Substitutions in a minibinder against a Rhodospirillales PAS domain protein

The target was a PAS domain-containing protein from unclassified Rhodospirillales.

Target sequence, possibly a single domain of the protein: MPMLDYWNRIRGDAFAPRWEDFNIIDLPAHIRGGMVVLDYDRAKKDFRVRFWGVDLWDMFGADLTGKWISIVKDTGMMDRFRKHGVKMLETKQVQKVLHRGETSTGETETYPVLRLPISDDGVNVTKIITVRNAKQLGRRW

Starting binder sequence: GKIYIEVPKSIKTFDSLLDWAVDYLMREGIAKDPEDIELFHDIITNIYYVEVNGKIYYLKGVNLN

The two are predicted to dock like this:
């Protein structure tokens, strides 16, 4: 079941589903493995990692669950999370972007990243789901 | 005014829409880097658009499966 179809089903008529209705365990393992969920904290104006997919541990060298993205030192990925996360707060819209990364063989490859909002209050984006195809990007690591 | 781009009828998925838009905007010289192209779907209005370096291009003729 594609992530976008699942997300659409659970939101119903709302612009985004609530976190309580979103069940990570119901997702296929290959989707969960490439998934990141960020909590937005309005007081801090910062994002905190709620879920860091297991396939990303191998690819990026760490499990970042519980970390604030502002304190994770200088990676292109954290800059992308911040940039696109802020854009998501502003637009509240489904977003897809091609990111560029290096494969295990040193080749540069582009890969799609899907971002989906979660709204616990039906008005504000309170969480952001990022999904990438871990088998497409990082299967060589 | 709004800027519109006509999408080929053969584009049937959100993934292929992004791939097509990136290829089109790069060929036209509108984008210099694929990472500068952001695809959005406003699910309330069912409007698709791309943003390139702050400029918005609305996608017409989108009919995804």
């Amino acid at each position: 079941m594609p992530m976008l179809d699942y997300w659409n089903r659970i939101r119903g008529d709302a612009f985004a589903p609530r976190w309580e209705d979103f069940n990570i365990i119901d997702l296929p393992a290959h989707i969960r493995g490439g998934m990141v969920v960020l909590d937005y904290d309005r007081a801090k104006k910062d994002f905190r990692v709620r879920f860091w997919g297991v396939d990303l541990w191998d690819m990026f060298g760490a499990d970042l669950t519980g970390k604030w993205i502002s304190i994770v030192k200088d990676t292109g990925m954290m800059d992308r999370f911040r940039k696109h996360g802020v854009k998501m707060l502003e637009t509240k819209q489904v977003q897809k972007v091609l990111h560029r990364g290096e494969t295990s063989t040193g080749e540069t490859e582009t890969y799609p990243v899907l971002r989906l909002p979660i709204s616990d209050d039906g008005v504000n984006v309170t969480k952001i789901i990022t999904v990438r195809n871990a088998k497409q990007l990082g299967r060589r690591w | 005014g709004k800027i519109y781009i006509e999408v080929p009828k053969s584009i049937k998925t959100f993934d292929s829409l992004l791939d097509w838009a990136v290829d089109y905007l790069m060929r036209e010289g509108i984008a210099k880097d694929p990472e500068d192209i952001e695809l959005f779907h406003d699910i309330i209005t069912n409007i698709y658009y791309v943003e390139v370096n702050g400029k918005i291009y609305y996608l017409k003729g989108v009919n995804l499966n």

All structures and binding outcomes here were predicted by computation, with no affinity measurements behind them.

Round 1 tried p.Leu18Tyr, which was predicted to weaken binding relative to the starting design. Leu18, in the binder's first helix, had rested against target Lys96, Val97 and Leu98. The variant could not be placed with confidence, so it is only a guess that the ring was too bulky there.

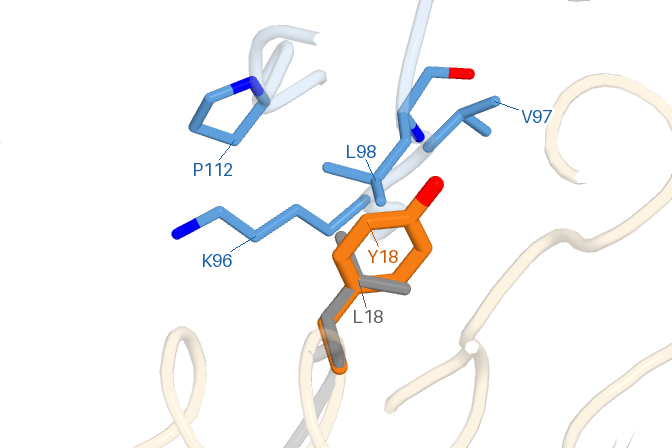
The p.Leu18Tyr variant is laid onto the earlier pose near target Lys96, Val97 and Leu98, with the old side chain gray, the new one orange and target residues blue. Throughout, dashed lines are the polar contacts of just the one model drawn; a bond that most other predictions lack is treated as absent in the text.

Round 2 combined p.Phe14Asp and p.Glu38Val, and the pair was computed to be favorable. In the first helix, Phe14 had contacted target Leu4, Val94, Lys96 and Leu114. Asp14 touched target Met1 and took over a salt bridge to Lys96 from binder Asp15. On the second strand, Val38 gave up the glutamate's hydrogen bond to target His84 and lay against Gln95 and Val97. Valine suits a strand, but neither substitution was tested alone, so the credit could not be divided. Both entered the running best.

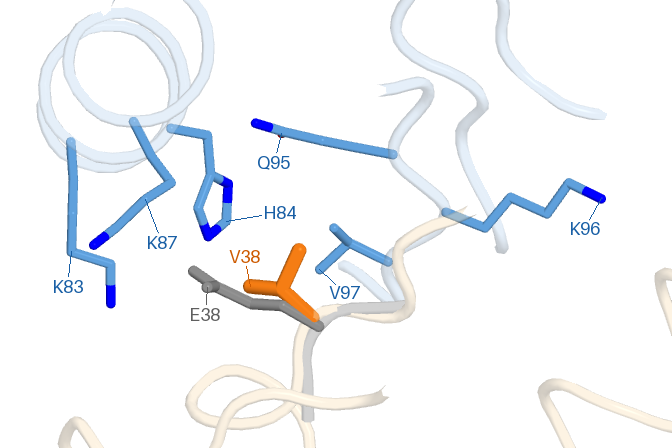
The p.Glu38Val substitution is shown with target His84, Gln95 and Val97.

Round 3 made p.His41Trp, and the predicted effect was negative. This second-strand position kept its backbone hydrogen bond and packing with target Val94, and the larger ring also reached Leu4. However, binder Asp33 lost its salt bridge to target Arg100 and binder Glu35 left His99, suggesting that fitting the ring disturbed the far end of the interface.

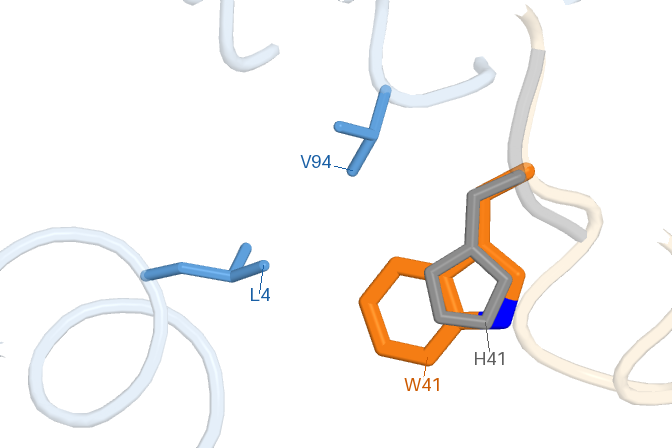
The p.His41Trp substitution is shown with target Leu4 and Val94.

In round 4, p.Leu39Asp was predicted to weaken binding greatly. Leu39, also on the second strand, had paired its backbone with target Lys96 and packed against that residue. No reliable pose emerged for the variant. Aspartate is short and a poor strand former, which may have undermined the pairing despite the nearby positive charge.

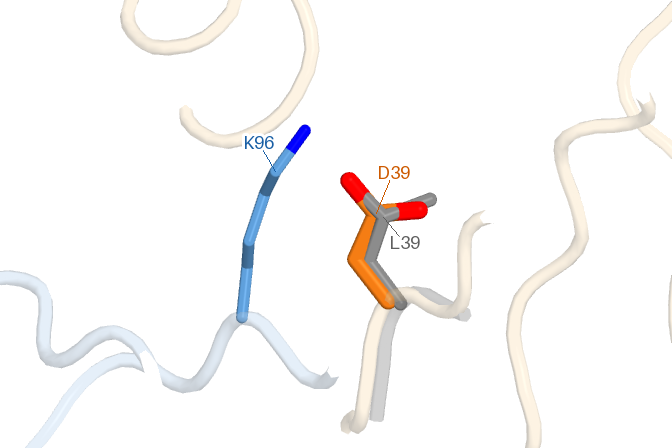
The p.Leu39Asp substitution is shown with target Lys96.

Round 5 introduced p.Ile43Pro, computed to be strongly favorable. In the loop after the second strand, Ile43 had touched target Trp7 and Arg11. Pro43 nestled against Trp7, Phe15 and Gln93 and made a backbone hydrogen bond to Arg11, while binder Ile44 regained contact with target Phe15. Proline restricts the backbone and stacks well on aromatic rings, so it probably held the loop in a fitting shape. It joined the running best.

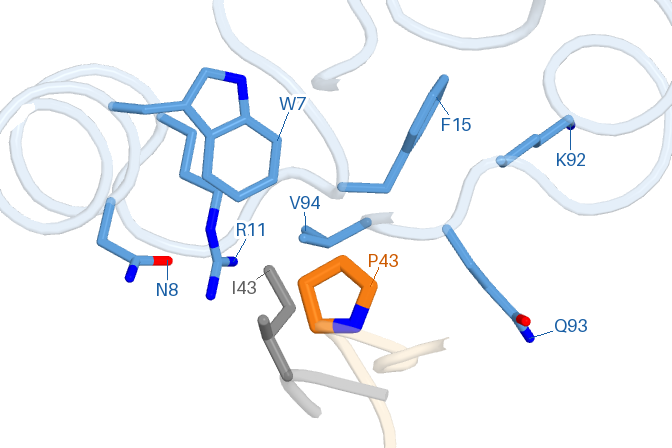
The p.Ile43Pro substitution is shown with target Trp7, Arg11, Phe15 and Gln93.

For p.Phe40Glu, in round 6, the predicted effect was strongly negative. Phe40, on the second strand, had covered target Lys87 and Gln95, whereas glutamate touched only Gln95. Binder Asp42 lost its hydrogen bond to target Gln93, and Pro43 lost contact with it too. New salt bridges from binder Asp33 and Asp36 to target Arg80 apparently could not replace the ring's packing.

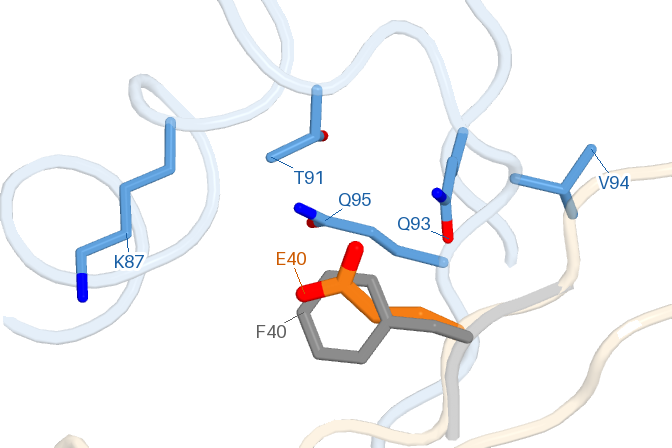
The p.Phe40Glu substitution is shown with target Lys87, Gln93 and Gln95.

Round 7 paired p.Pro34Val with p.Phe40Asp and was predicted to weaken binding. Loop position 34 only grazed target Leu98 and Arg100 with either side chain, valine also brushing Thr110. Asp40 left target Lys87 and Gln95 for Gln93, and binder Asp42 and Pro43 lost the same Gln93 interactions as in round 6. That resemblance pointed to the missing ring, although the two substitutions were not separated.

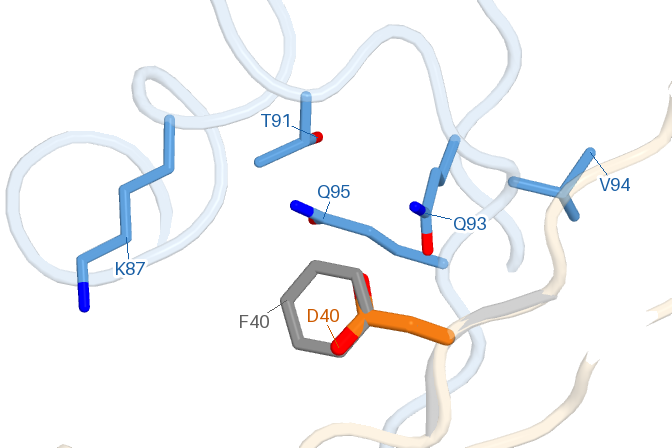
The p.Phe40Asp substitution is shown with target Lys87, Gln93 and Gln95.

In round 8, p.Asp15Lys was computed to be highly unfavorable. Asp15, in the first helix, had no consistent target contact in the running best, yet the variant adopted a different pose, with Lys15 skimming target Leu98 and Thr110. Since Asp15 had earlier bridged to target Lys96, repulsion between like charges was a plausible cause.

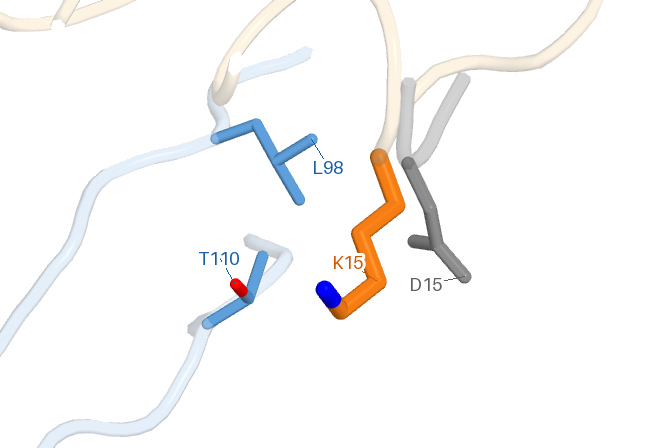
The p.Asp15Lys substitution is shown near target Leu98 and Thr110, with the old binder laid onto the new pose.

Round 9 tested p.Glu35Asp, which left predicted binding essentially unchanged. Both acids, in the loop before the second strand, touched target His99 and hydrogen-bonded to the backbone of Arg100. Aspartate added a hydrogen bond to His99 without evident benefit, and the running best kept Glu35.

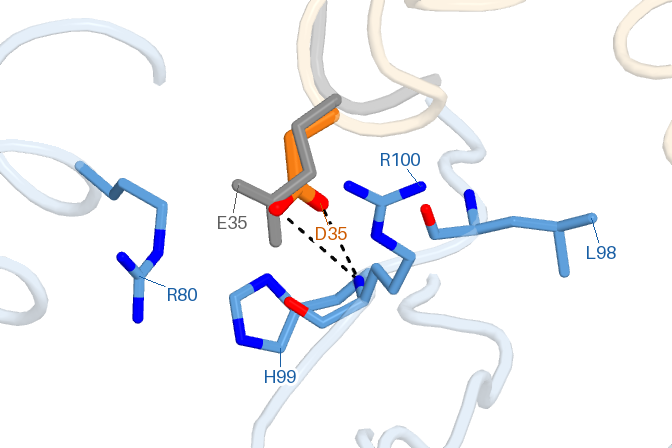
The p.Glu35Asp substitution is shown with target His99 and Arg100.

Round 10 brought p.Ile44Phe, with a large negative predicted effect. Either side chain at this loop position touched target Phe15, but with phenylalanine, binder Pro43 lost its hydrogen bond to target Arg11 and its packing on Phe15 and Gln93. The bigger residue seemed to lever the loop out of the arrangement gained in round 5.

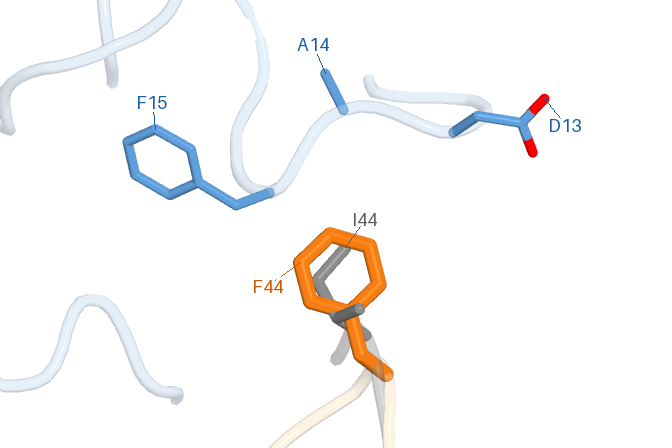
The p.Ile44Phe substitution is shown with target Asp13, Ala14 and Phe15.

In round 11, p.Leu39Ile was computed to be unfavorable. The backbone hydrogen bond to target Lys96 survived, but the packing against it did not, and binder Pro43 slipped away from target Gln93. Isoleucine branches close to the backbone and perhaps could not reach along the lysine as leucine had.

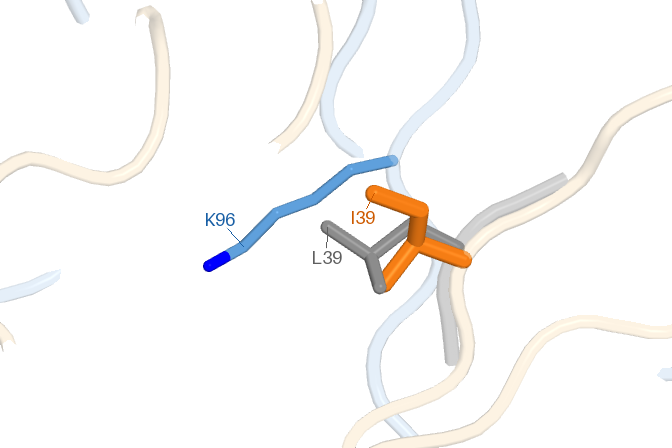
The p.Leu39Ile substitution is shown with target Lys96.

Round 12 made p.Asp42Ser and was predicted to weaken binding. At the end of the second strand, serine still touched target Gln93 but lacked the aspartate's hydrogen bond to it. Binder Pro43 also shifted from target Gln93 toward Arg11, so the aspartate may have helped position the loop.

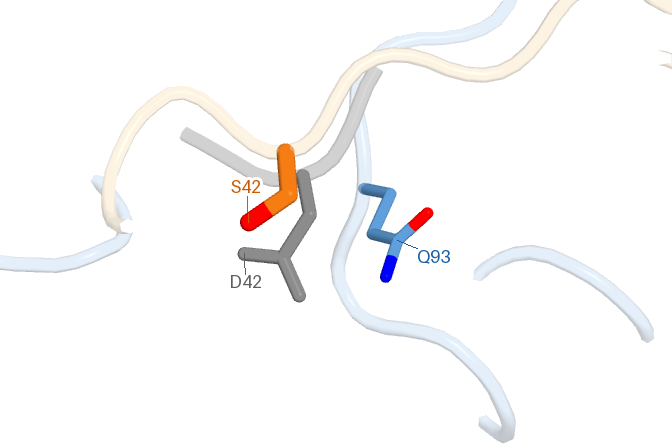
The p.Asp42Ser substitution is shown with target Gln93.

Round 13 combined p.Leu18Glu and p.Leu39Met, and the predicted effect was neutral. Glu18 traded leucine's contacts with target Val97 and Leu98 for a salt bridge to Lys96, while Met39 preserved both backbone pairing and packing with Lys96. Binder Glu35 also picked up a salt bridge to target Arg80. Gains and losses may have cancelled, and neither substitution was kept.

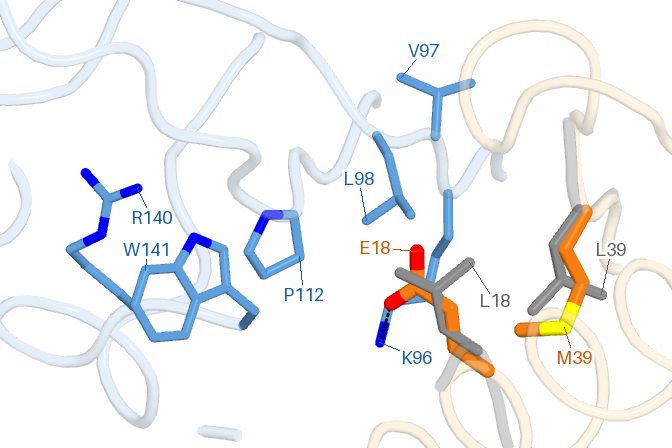
The p.Leu18Glu and p.Leu39Met substitutions are shown with target Lys96, Val97 and Leu98.

In round 14, p.Asp19Glu made no appreciable difference to predicted binding. Asp19, in the first helix, had scarcely reached target Leu98, and the longer glutamate formed a salt bridge with Arg140. That arginine lies next to the target's C terminus, where an ion pair may be too exposed or mobile to add much. Asp19 stayed.

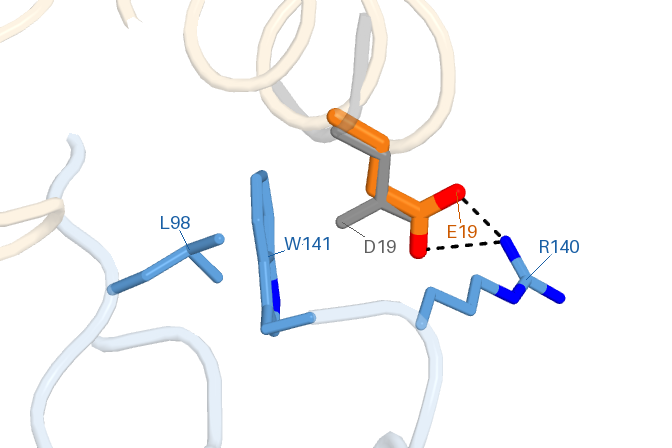
The p.Asp19Glu substitution is shown with target Leu98, Arg140 and Trp141.

Round 15 tried p.Pro43Tyr, computed to be strongly unfavorable. Tyrosine kept contact with target Trp7 and reached Leu4, Asn8 and Val94, but abandoned Phe15, Gln93 and the backbone hydrogen bond to Arg11. As in round 10, the loop's exact seating appeared to matter more than added bulk.

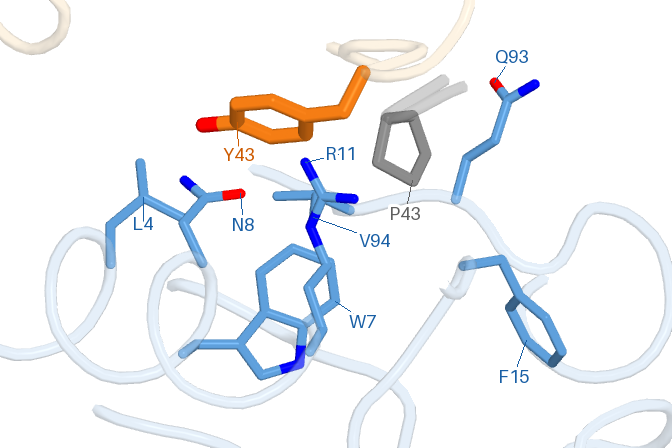
The p.Pro43Tyr substitution is shown with target Leu4, Trp7, Asn8, Arg11, Phe15 and Val94.

In round 16, p.Phe40Trp was predicted to strengthen binding. Tryptophan retained target Lys87 and Gln95 and extended over Met88, Thr91 and Gln93. Binder Glu35 and Asp36 gained salt bridges to target Arg80 and Lys83 respectively, although binder Asp42 lost its hydrogen bond to Gln93. Together with the acidic variants, this suggested that the patch between the target's helix and strand rewarded a broad ring. Trp40 entered the running best.

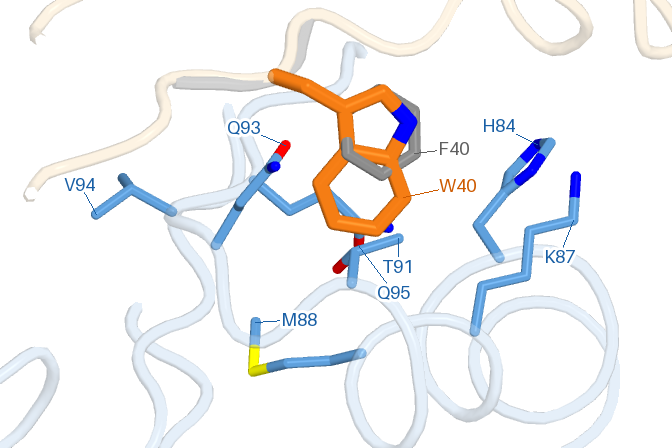
The p.Phe40Trp substitution is shown with target Lys87, Met88, Thr91, Gln93 and Gln95.

Round 17 paired p.Asp33Asn with p.Asp36Glu, and the predicted effect was negative. These loop aspartates had formed salt bridges with target Arg100 and Lys83 respectively, and neither replacement held a lasting contact. Binder Glu35 also lost its bridge to target Arg80. One substitution removed a charge and the other moved one outward, and either could have loosened the loop.

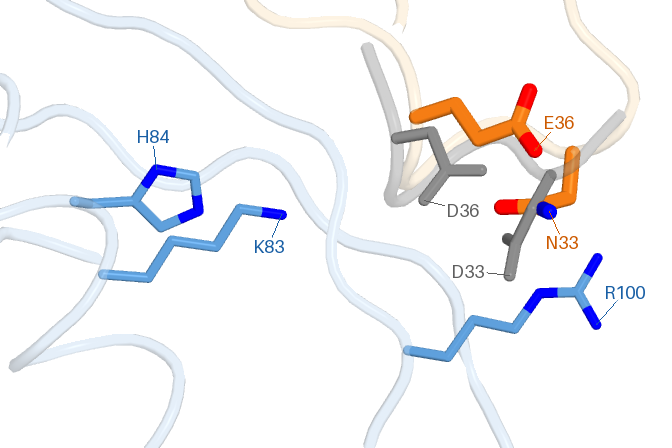
The p.Asp33Asn and p.Asp36Glu substitutions are shown with target Lys83, His84 and Arg100.

Round 18 combined p.Glu35Val and p.Leu39Gln, which were computed to be about neutral together. Val35 lost the glutamate's polar bonds to target Arg80, His84 and Arg100 but packed against Leu98, His99 and Arg100. Gln39 kept the backbone bond and packing with target Lys96, suggesting that reach mattered more there than being hydrophobic. Neither was carried forward.

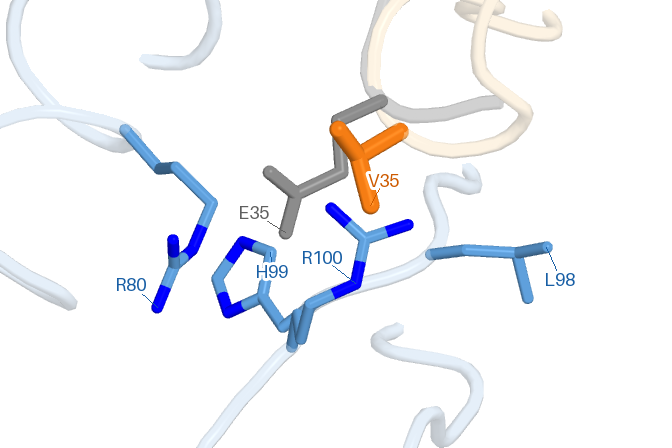
The p.Glu35Val substitution is shown with target Arg80, Leu98, His99 and Arg100.

The overall best was the round 16 design, carrying p.Phe14Asp, p.Glu38Val, p.Phe40Trp and p.Ile43Pro. Its interface was modelled with confidence, and it was predicted to bind far better than the start.

Final binder sequence: GKIYIEVPKSIKTDDSLLDWAVDYLMREGIAKDPEDIVLWHDPITNIYYVEVNGKIYYLKGVNLN

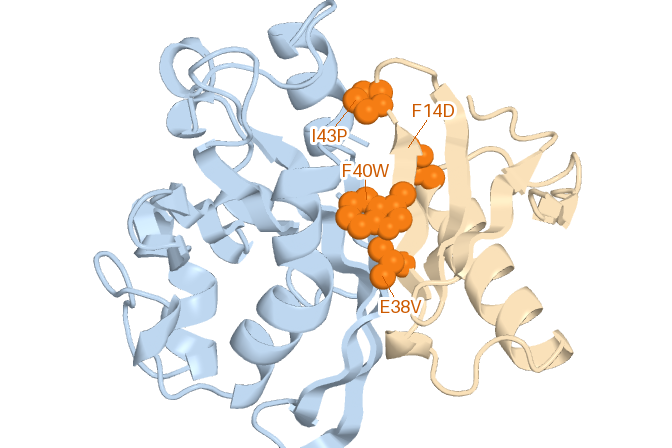
The whole final complex is shown with the target pale blue, the binder pale orange and side chains that differ from the start as orange spheres.

The predictions favored a binder strand paired with target Val94 and Lys96 through the backbones of binder positions 41 and 39. Position 39 did best with a side chain that could lie along Lys96: leucine or, in paired substitutions, methionine or glutamine. Position 40 preferred a large aromatic, ideally tryptophan, against target Lys87, Met88, Thr91 and Gln95. Beyond the strand, binder Asp42, Pro43 and Ile44 gave the favored fit against target Gln93, Trp7, Arg11 and Phe15.

Around that core, the models favored binder Asp33 and Asp36 facing target Arg100 and Lys83, and an acidic first helix near Lys96, with Asp14 and Val38 supported only as a pair. Binder position 35 was tolerant, and an extra salt bridge alone did not ensure a predicted gain. The predictions argued against lysine at binder position 15, acids at 40, aspartate or isoleucine at 39, serine at 42, and larger aromatic residues at 18, 41, 43 and 44.